Engineer: The target is a bacterial NIF system FeS cluster assembly NifU C-terminal domain-containing protein: MDSKEKTIELIEQALETVRPYLHADGGDVKFVELTDDMTVKLELQGSCQSCPMSAMTFRAGLEESIRKAVPYVNKVVSSNVPELA

The starting nanobody, numbered sequentially along its chain, is: QVQLQESGGGLVQAGGSLRLSCTTSGFTSSLHIISWFRQAPGEEREFVGAINIIVDATYYADSVKGRFTISRDNAKNTFYLQMNSLKTEDTAVYYCAASTSFMADFGNEADMNYWGQGTQVTVSS

The two are predicted to dock like this:
Amino acid sequence: MDSKEKTIELIEQALETVRPYLHADGGDVKFVELTDDMTVKLELQGSCQSCPMSAMTFRAGLEESIRKAVPYVNKVVSSNVPELA
Amino acid sequence: QVQLQESGGGLVQAGGSLRLSCTTSGFTSSLHIISWFRQAPGEEREFVGAINIIVDATYYADSVKGRFTISRDNAKNTFYLQMNSLKTEDTAVYYCAASTSFMADFGNEADMNYWGQGTQVTVSS
Repeated sequence: MDSKEKTIELIEQALETVRPYLHADGGDVKFVELTDDMTVKLELQGSCQSCPMSAMTFRAGLEESIRKAVPYVNKVVSSNVPELA
Repeated sequence: QVQLQESGGGLVQAGGSLRLSCTTSGFTSSLHIISWFRQAPGEEREFVGAINIIVDATYYADSVKGRFTISRDNAKNTFYLQMNSLKTEDTAVYYCAASTSFMADFGNEADMNYWGQGTQVTVSS
């Protein structure tokens, strides 16, 4: 297993720890890809897909759960969340 | 239900420190986010800082970053707002609020399910 595949496994495990809370909110999350520069791309699903979510909310929940599991991640992004300036 | 009660407010000189407490009771296991807000006379209530209890992460408004710290004591069901290097513009009623939603916008009052009554902080020059 190369280090990229192991990193992806850790990301998926981090998402699983918070997924019950996302389900309780009527939402879900999908891992899309890990880029070569260590950017984690996610896709928010369900009730969170179309609502305007602040970048701070995204950082407090999903991004932080990933960073605690994989501290060397460059950034975590989603198509539903504006990037910080 | 959940109940929140703030304490620790008072009068303090500029440059000083004060620690506020937010004691939670009731179905506290349902709480995912604790946010602190403040409201100065004649102003809109504004976000100060928050903790996501599930992932144990803290966030702060730019105006207080580096001066305020949120912490908790799980044995006491209490969250703290440590306020250092206080300025006269920090004078406000401080509120703790809680959300049961993991993806709540912690800076948005409308996303909070429970509110404390507020505690006055007055910073004199």

Analyst: All structures and binding outcomes here are computer predictions rather than measurements.

Engineer: Weaker or stronger in the predictions: the binder with methionine 103 to lysine?

Analyst: Far weaker, as modelled. In CDR3, Met103 nestles against target Leu22, Cys48, Met53 and Leu62, while its backbone hydrogen-bonds to target Asp25. Lysine leaves no reliable binding pose, probably because burying a charge among those nonpolar groups is costly. The starting design remains the parent sequence.

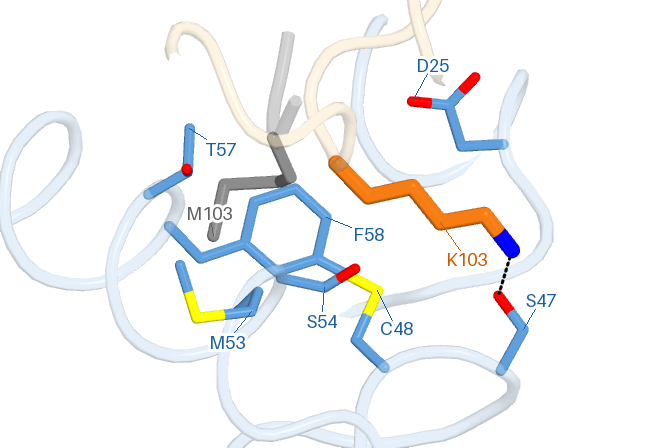
Methionine 103 to lysine, with the old side chain gray, the new one orange, and target residues including Asp25, Cys48 and Met53 blue. Only one of the repeated predictions is pictured each time, with dashes for its possible hydrogen bonds; a bond that most other predictions lack is treated as absent in the text.

Engineer: Is the candidate with asparagine 52 to tyrosine and methionine 103 to asparagine a poorer predicted binder than the parent sequence?

Analyst: Yes, it is predicted to be far poorer, with no dependable pose. Asn52 in CDR2 touches target Ala60 and hydrogen-bonds to its backbone. Tyrosine may crowd that spot, and asparagine may forfeit Met103's nonpolar contacts, but their effects cannot be separated.

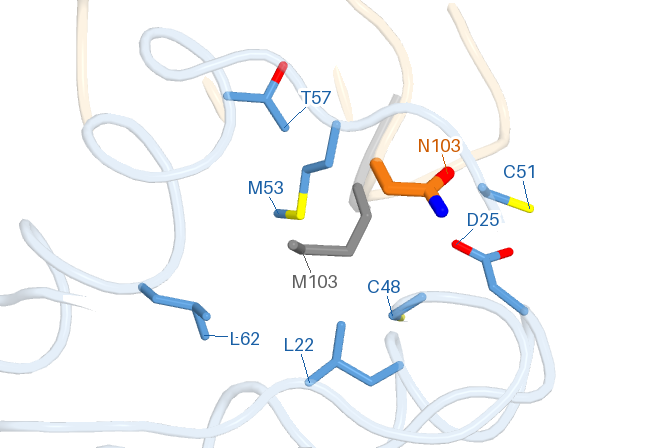
Methionine 103 to asparagine near target Leu22, Cys48, Met53 and Leu62.

Engineer: Is the phenylalanine 102 to tyrosine candidate expected to bind more strongly?

Analyst: No, it is predicted to be about equivalent and is not kept. Either ring at this CDR3 position lies against target Val18, Tyr21, Leu22 and Gly61, and the backbone bond to target Asp25 holds. Tyrosine adds a hydrogen bond to Gly61's backbone, perhaps offset by bonds lost elsewhere to target Arg59 and Lys68.

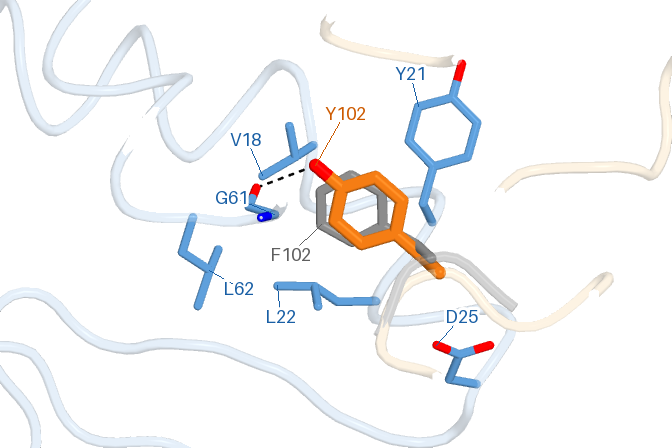
Phenylalanine 102 to tyrosine among target Val18, Tyr21, Leu22 and Gly61.

Engineer: How would you characterise the impact of isoleucine 54 to leucine on the bound state?

Analyst: The modelled bound state is destabilised. Ile54 in CDR2 rests on target Tyr21, whereas the leucine candidate cannot be placed with confidence. The two side chains match in size, so the position of the branch may matter.

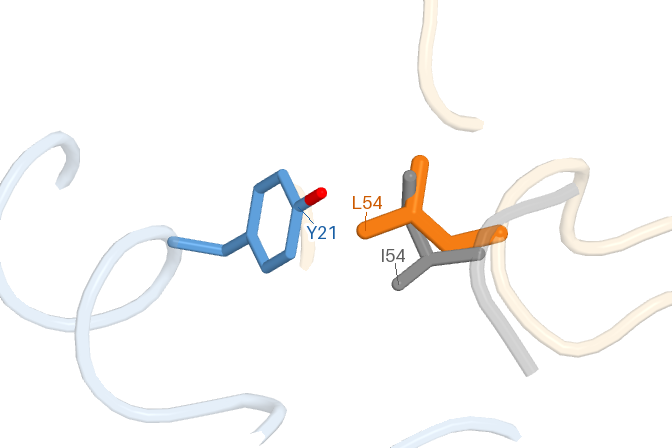
Isoleucine 54 to leucine beside target Tyr21.

Engineer: Does phenylalanine 106 to tyrosine make predicted binding weaker or stronger?

Analyst: Neither, so Phe106 stays. This CDR3 ring covers target Met56, Thr57 and Ala60. Tyrosine keeps Met56 and Ala60 while binder Met103 picks up Thr57, suggesting that the hydroxyl is tolerated but adds little.

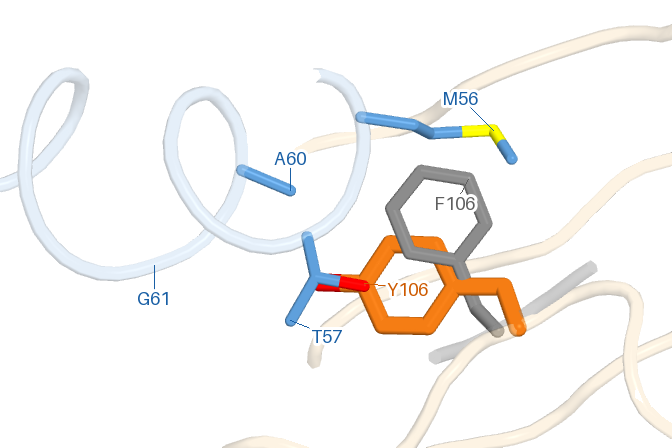
Phenylalanine 106 to tyrosine by target Met56, Thr57 and Ala60.

Engineer: Does phenylalanine 102 to serine give a poorer modelled binder?

Analyst: Yes, a far poorer one in the predictions. No trustworthy pose emerges, probably because small, polar serine cannot fill the ring's space between target Val18, Tyr21, Leu22 and Gly61.

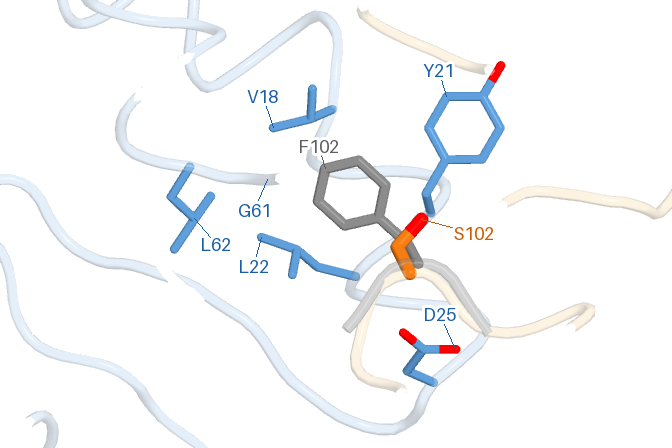
Phenylalanine 102 to serine, overlaid on the earlier pose near target Val18, Tyr21 and Leu22.

Engineer: Is the tyrosine 59 to isoleucine candidate a stronger predicted binder?

Analyst: Yes, it is predicted to be stronger and becomes the parent sequence. Tyr59 in CDR2 touches target Arg59 and Ala60 and hydrogen-bonds to their backbones. Isoleucine gives up those bonds and sits against target Met56 and Ala60, while binder Val55 gains contact with target Gly61. A compact nonpolar group seems to suit this helix face.

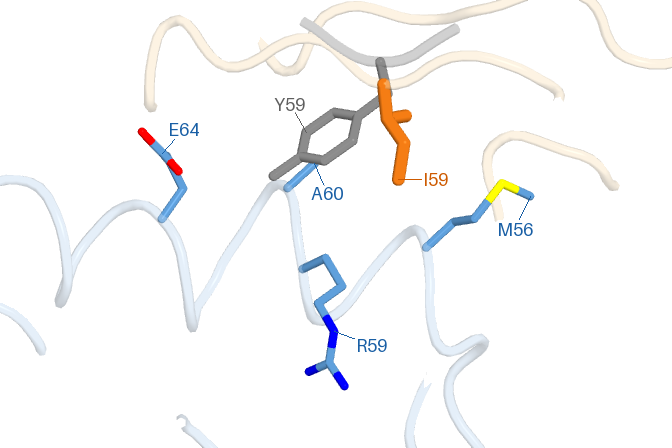
Tyrosine 59 to isoleucine alongside target Met56, Arg59 and Ala60.

Engineer: How do isoleucine 59 to leucine and phenylalanine 106 to asparagine together affect the bound state?

Analyst: They are predicted to destabilise it. The binder shifts, and both positions leave target Ala60. Leu59 meets target Ala55, Met56 and Thr57, while Asn106 touches Ala55 and forms a backbone-to-backbone hydrogen bond with it. Other binder residues lose contacts with target Met56, Ser65 and Lys68. That may explain the decline, though neither mutation can be singled out.

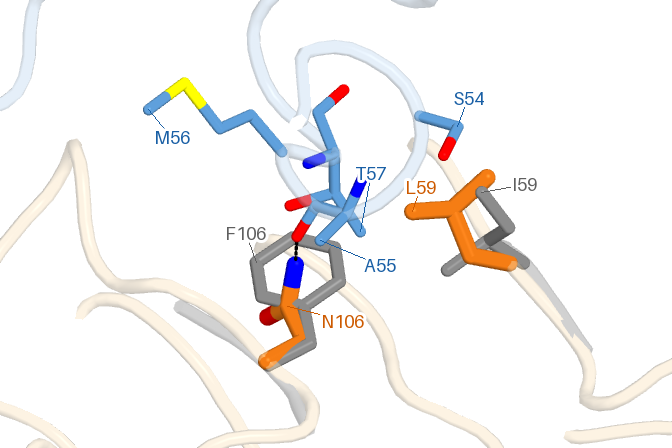
Isoleucine 59 to leucine and phenylalanine 106 to asparagine near target Ala55, Met56 and Thr57, with the old binder overlaid on the new pose.

Engineer: Weaker or stronger, as computed: the binder with alanine 57 to threonine?

Analyst: It is computed to be weaker. Both side chains at this CDR2 position touch target Ala60 and Glu64, and binder Phe106 even gains target Met56, so the contacts do not explain the loss.

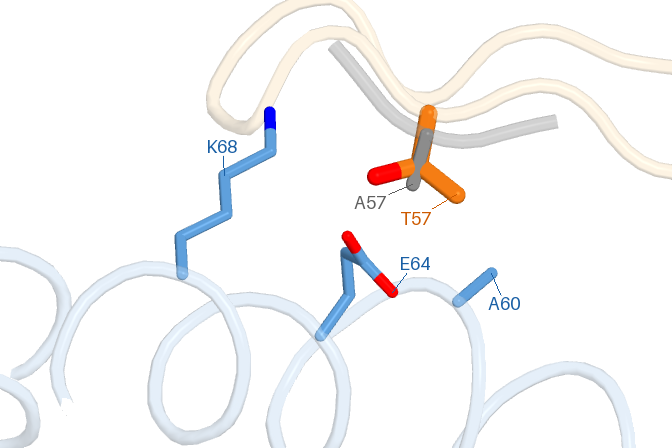
Alanine 57 to threonine near target Ala60, Glu64 and Lys68.

Engineer: Is the candidate with histidine 32 to lysine and aspartate 105 to asparagine a poorer predicted binder?

Analyst: No, it is predicted to bind better, and both mutations enter the parent sequence. In CDR1, Lys32 leans on target Tyr21 as histidine does. In CDR3, Asp105's hydrogen bond to target Ser54 gives way to glancing contacts with Ser54 and Thr57. The contacts offer no clear explanation, and neither mutation can take the credit alone.

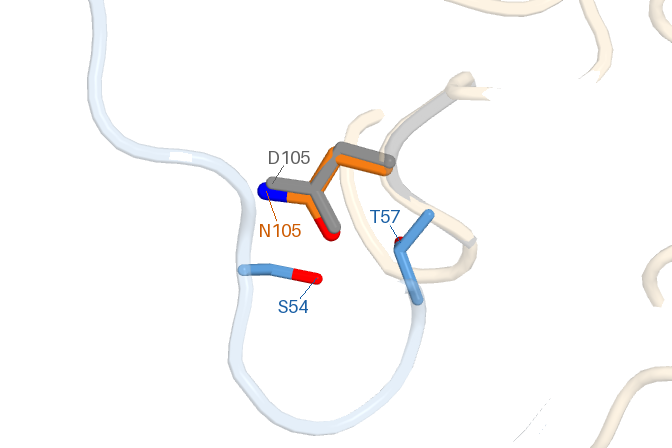
Aspartate 105 to asparagine beside target Ser54 and Thr57.

Engineer: Do asparagine 52 to histidine and isoleucine 54 to methionine give a stronger modelled binder?

Analyst: No, it is predicted to be far weaker. Asn52 bonds to target Ala60's backbone and Ile54 meets target Tyr21, but the double mutant finds no convincing pose. Either the bulkier histidine or the longer methionine could spoil the fit.

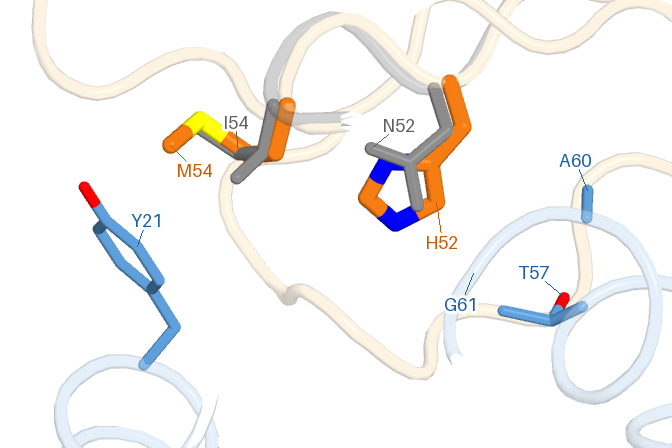
Asparagine 52 to histidine and isoleucine 54 to methionine near target Tyr21 and Ala60.

Engineer: What does isoleucine 54 to tryptophan do to the bound state?

Analyst: It greatly destabilises the predicted complex, leaving the pose uncertain. Tryptophan is probably too bulky for isoleucine's place against target Tyr21. Together with leucine, it suggests that being hydrophobic is not enough here.

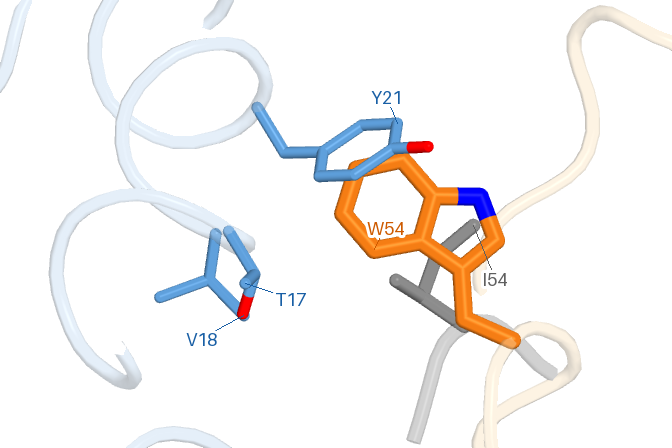
Isoleucine 54 to tryptophan, overlaid on the earlier pose near target Thr17, Val18 and Tyr21.

Engineer: Is binding expected to be weaker or stronger with phenylalanine 106 to arginine?

Analyst: Far weaker, by prediction, and without a reliable pose. Phe106 lies over target Thr57 and Ala60, a patch that apparently accepts an aromatic ring more readily than a flexible, charged chain.

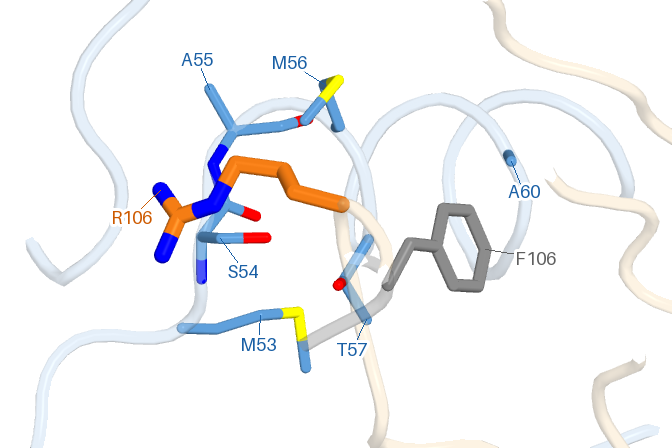
Phenylalanine 106 to arginine, overlaid on the earlier pose near target Met56, Thr57 and Ala60.

Engineer: Is the serine 101 to asparagine candidate a poorer predicted binder?

Analyst: No, it is modelled as equivalent, and serine stays. This CDR3 position trades a hydrogen bond to target Asp25 for simple contact with it, so that particular bond seems dispensable.

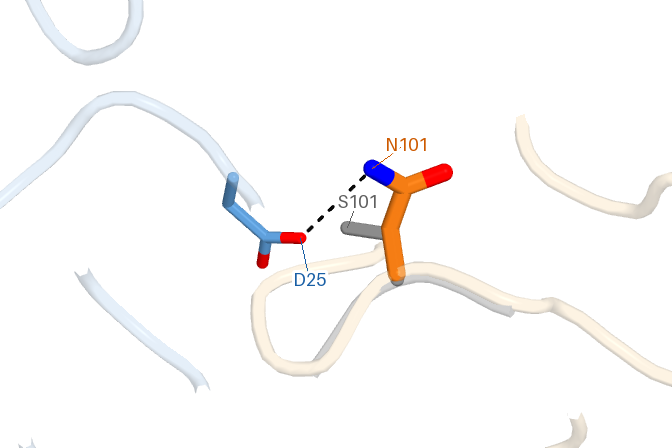
Serine 101 to asparagine beside target Asp25.

Engineer: Does serine 101 to histidine give stronger computed binding?

Analyst: No, it is about the same, and the parent sequence stands. Histidine keeps a hydrogen bond to target Asp25 and also rests against it. There appears to be room for a larger polar group, but little to gain.

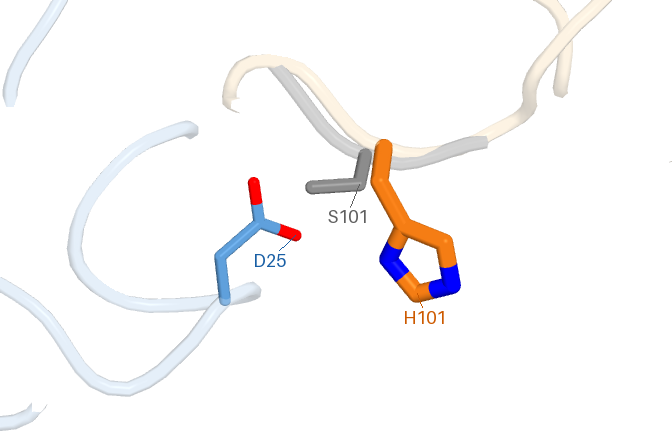
Serine 101 to histidine beside target Asp25.

Engineer: How would you characterise the effect of phenylalanine 102 to leucine?

Analyst: The modelled bound state is severely destabilised, with no well-defined pose. Since tyrosine is tolerated while serine and leucine are not, the pocket formed by target Val18, Tyr21, Leu22 and Gly61 probably needs a broad, flat ring.

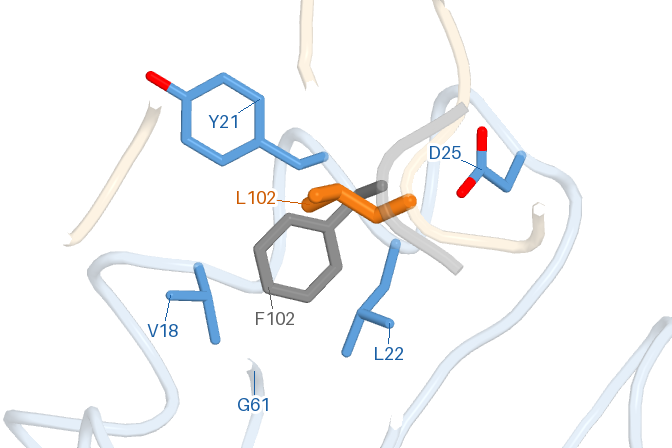
Phenylalanine 102 to leucine, overlaid on the earlier pose near target Tyr21, Leu22 and Gly61.

Engineer: Weaker or stronger in the predictions: methionine 103 to tyrosine?

Analyst: Far weaker, as modelled. Tyrosine still reaches target Leu22 and Met53 and now presses on Asp25 and Gly27, but loses the Cys48 contact and the backbone hydrogen bond to Asp25. A rigid ring probably cannot follow slender methionine into this recess.

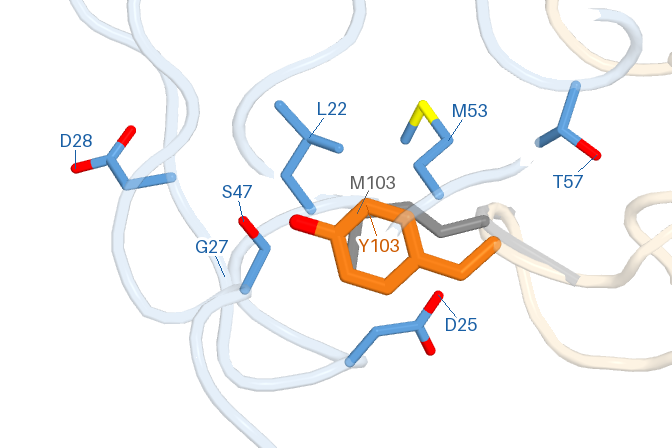
Methionine 103 to tyrosine among target Leu22, Asp25, Gly27 and Met53.

Engineer: Does asparagine 52 to aspartate make a poorer predicted binder?

Analyst: Yes, it is predicted to be far poorer, with no credible pose. Asn52's amide can donate a hydrogen bond to target Ala60's backbone oxygen. Aspartate has a similar shape but cannot donate, and probably sets a negative charge against that oxygen.

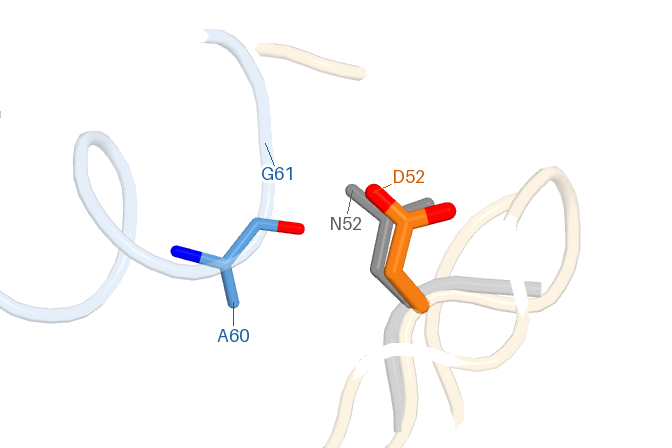
Asparagine 52 to aspartate, overlaid on the earlier pose near target Ala60 and Gly61.

Engineer: Is the methionine 112 to leucine candidate expected to bind more strongly?

Analyst: Yes, it is predicted to be stronger and becomes the parent sequence. Neither residue at this CDR3 position makes lasting contact with the target, though binder Asn52 regains close packing against target Ala60. An indirect effect on loop shape is possible, but the contacts do not establish it.

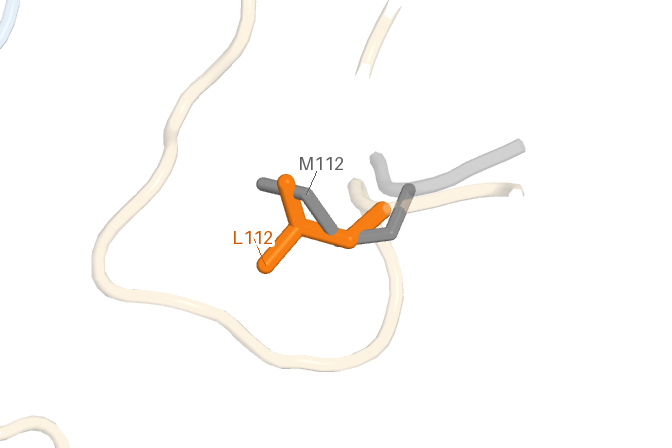
Methionine 112 to leucine, with no target residue close enough to show.

Engineer: Which design is best overall?

Analyst: It combines histidine 32 to lysine, tyrosine 59 to isoleucine, aspartate 105 to asparagine and methionine 112 to leucine. It is predicted to bind far better than the start, with a confidently modelled interface.

Its sequence is: QVQLQESGGGLVQAGGSLRLSCTTSGFTSSLKIISWFRQAPGEEREFVGAINIIVDATIYADSVKGRFTISRDNAKNTFYLQMNSLKTEDTAVYYCAASTSFMANFGNEADLNYWGQGTQVTVSS

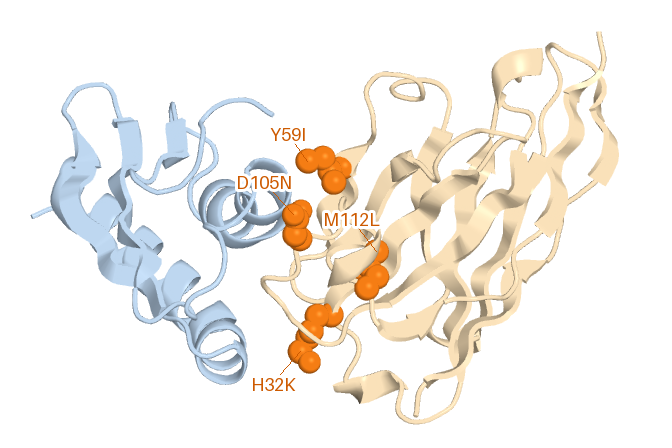
The final complex, with the target pale blue, the binder pale orange and the mutated side chains as orange spheres.

Engineer: What does this target want from a binder?

Analyst: The predictions favor a CDR3 with an aromatic ring at 102 against target Val18, Tyr21, Leu22 and Gly61, and flexible methionine at 103 against target Leu22 and Met53, both bonding through their backbones to target Asp25. Another aromatic at binder 106 covers the target helix around Ala60, while binder 101 tolerates several polar side chains.

In CDR2, they favor asparagine at 52, isoleucine at 54 against target Tyr21, small alanine at 57, and isoleucine at 59 against target Met56. Binder Lys32 and Asn105 are supported only as a pair, and Leu112 seems to help indirectly. They argue against lysine or tyrosine at binder 103, losing the ring at 102, introducing charge at 52 or 106, and reshaping the side chain at 54.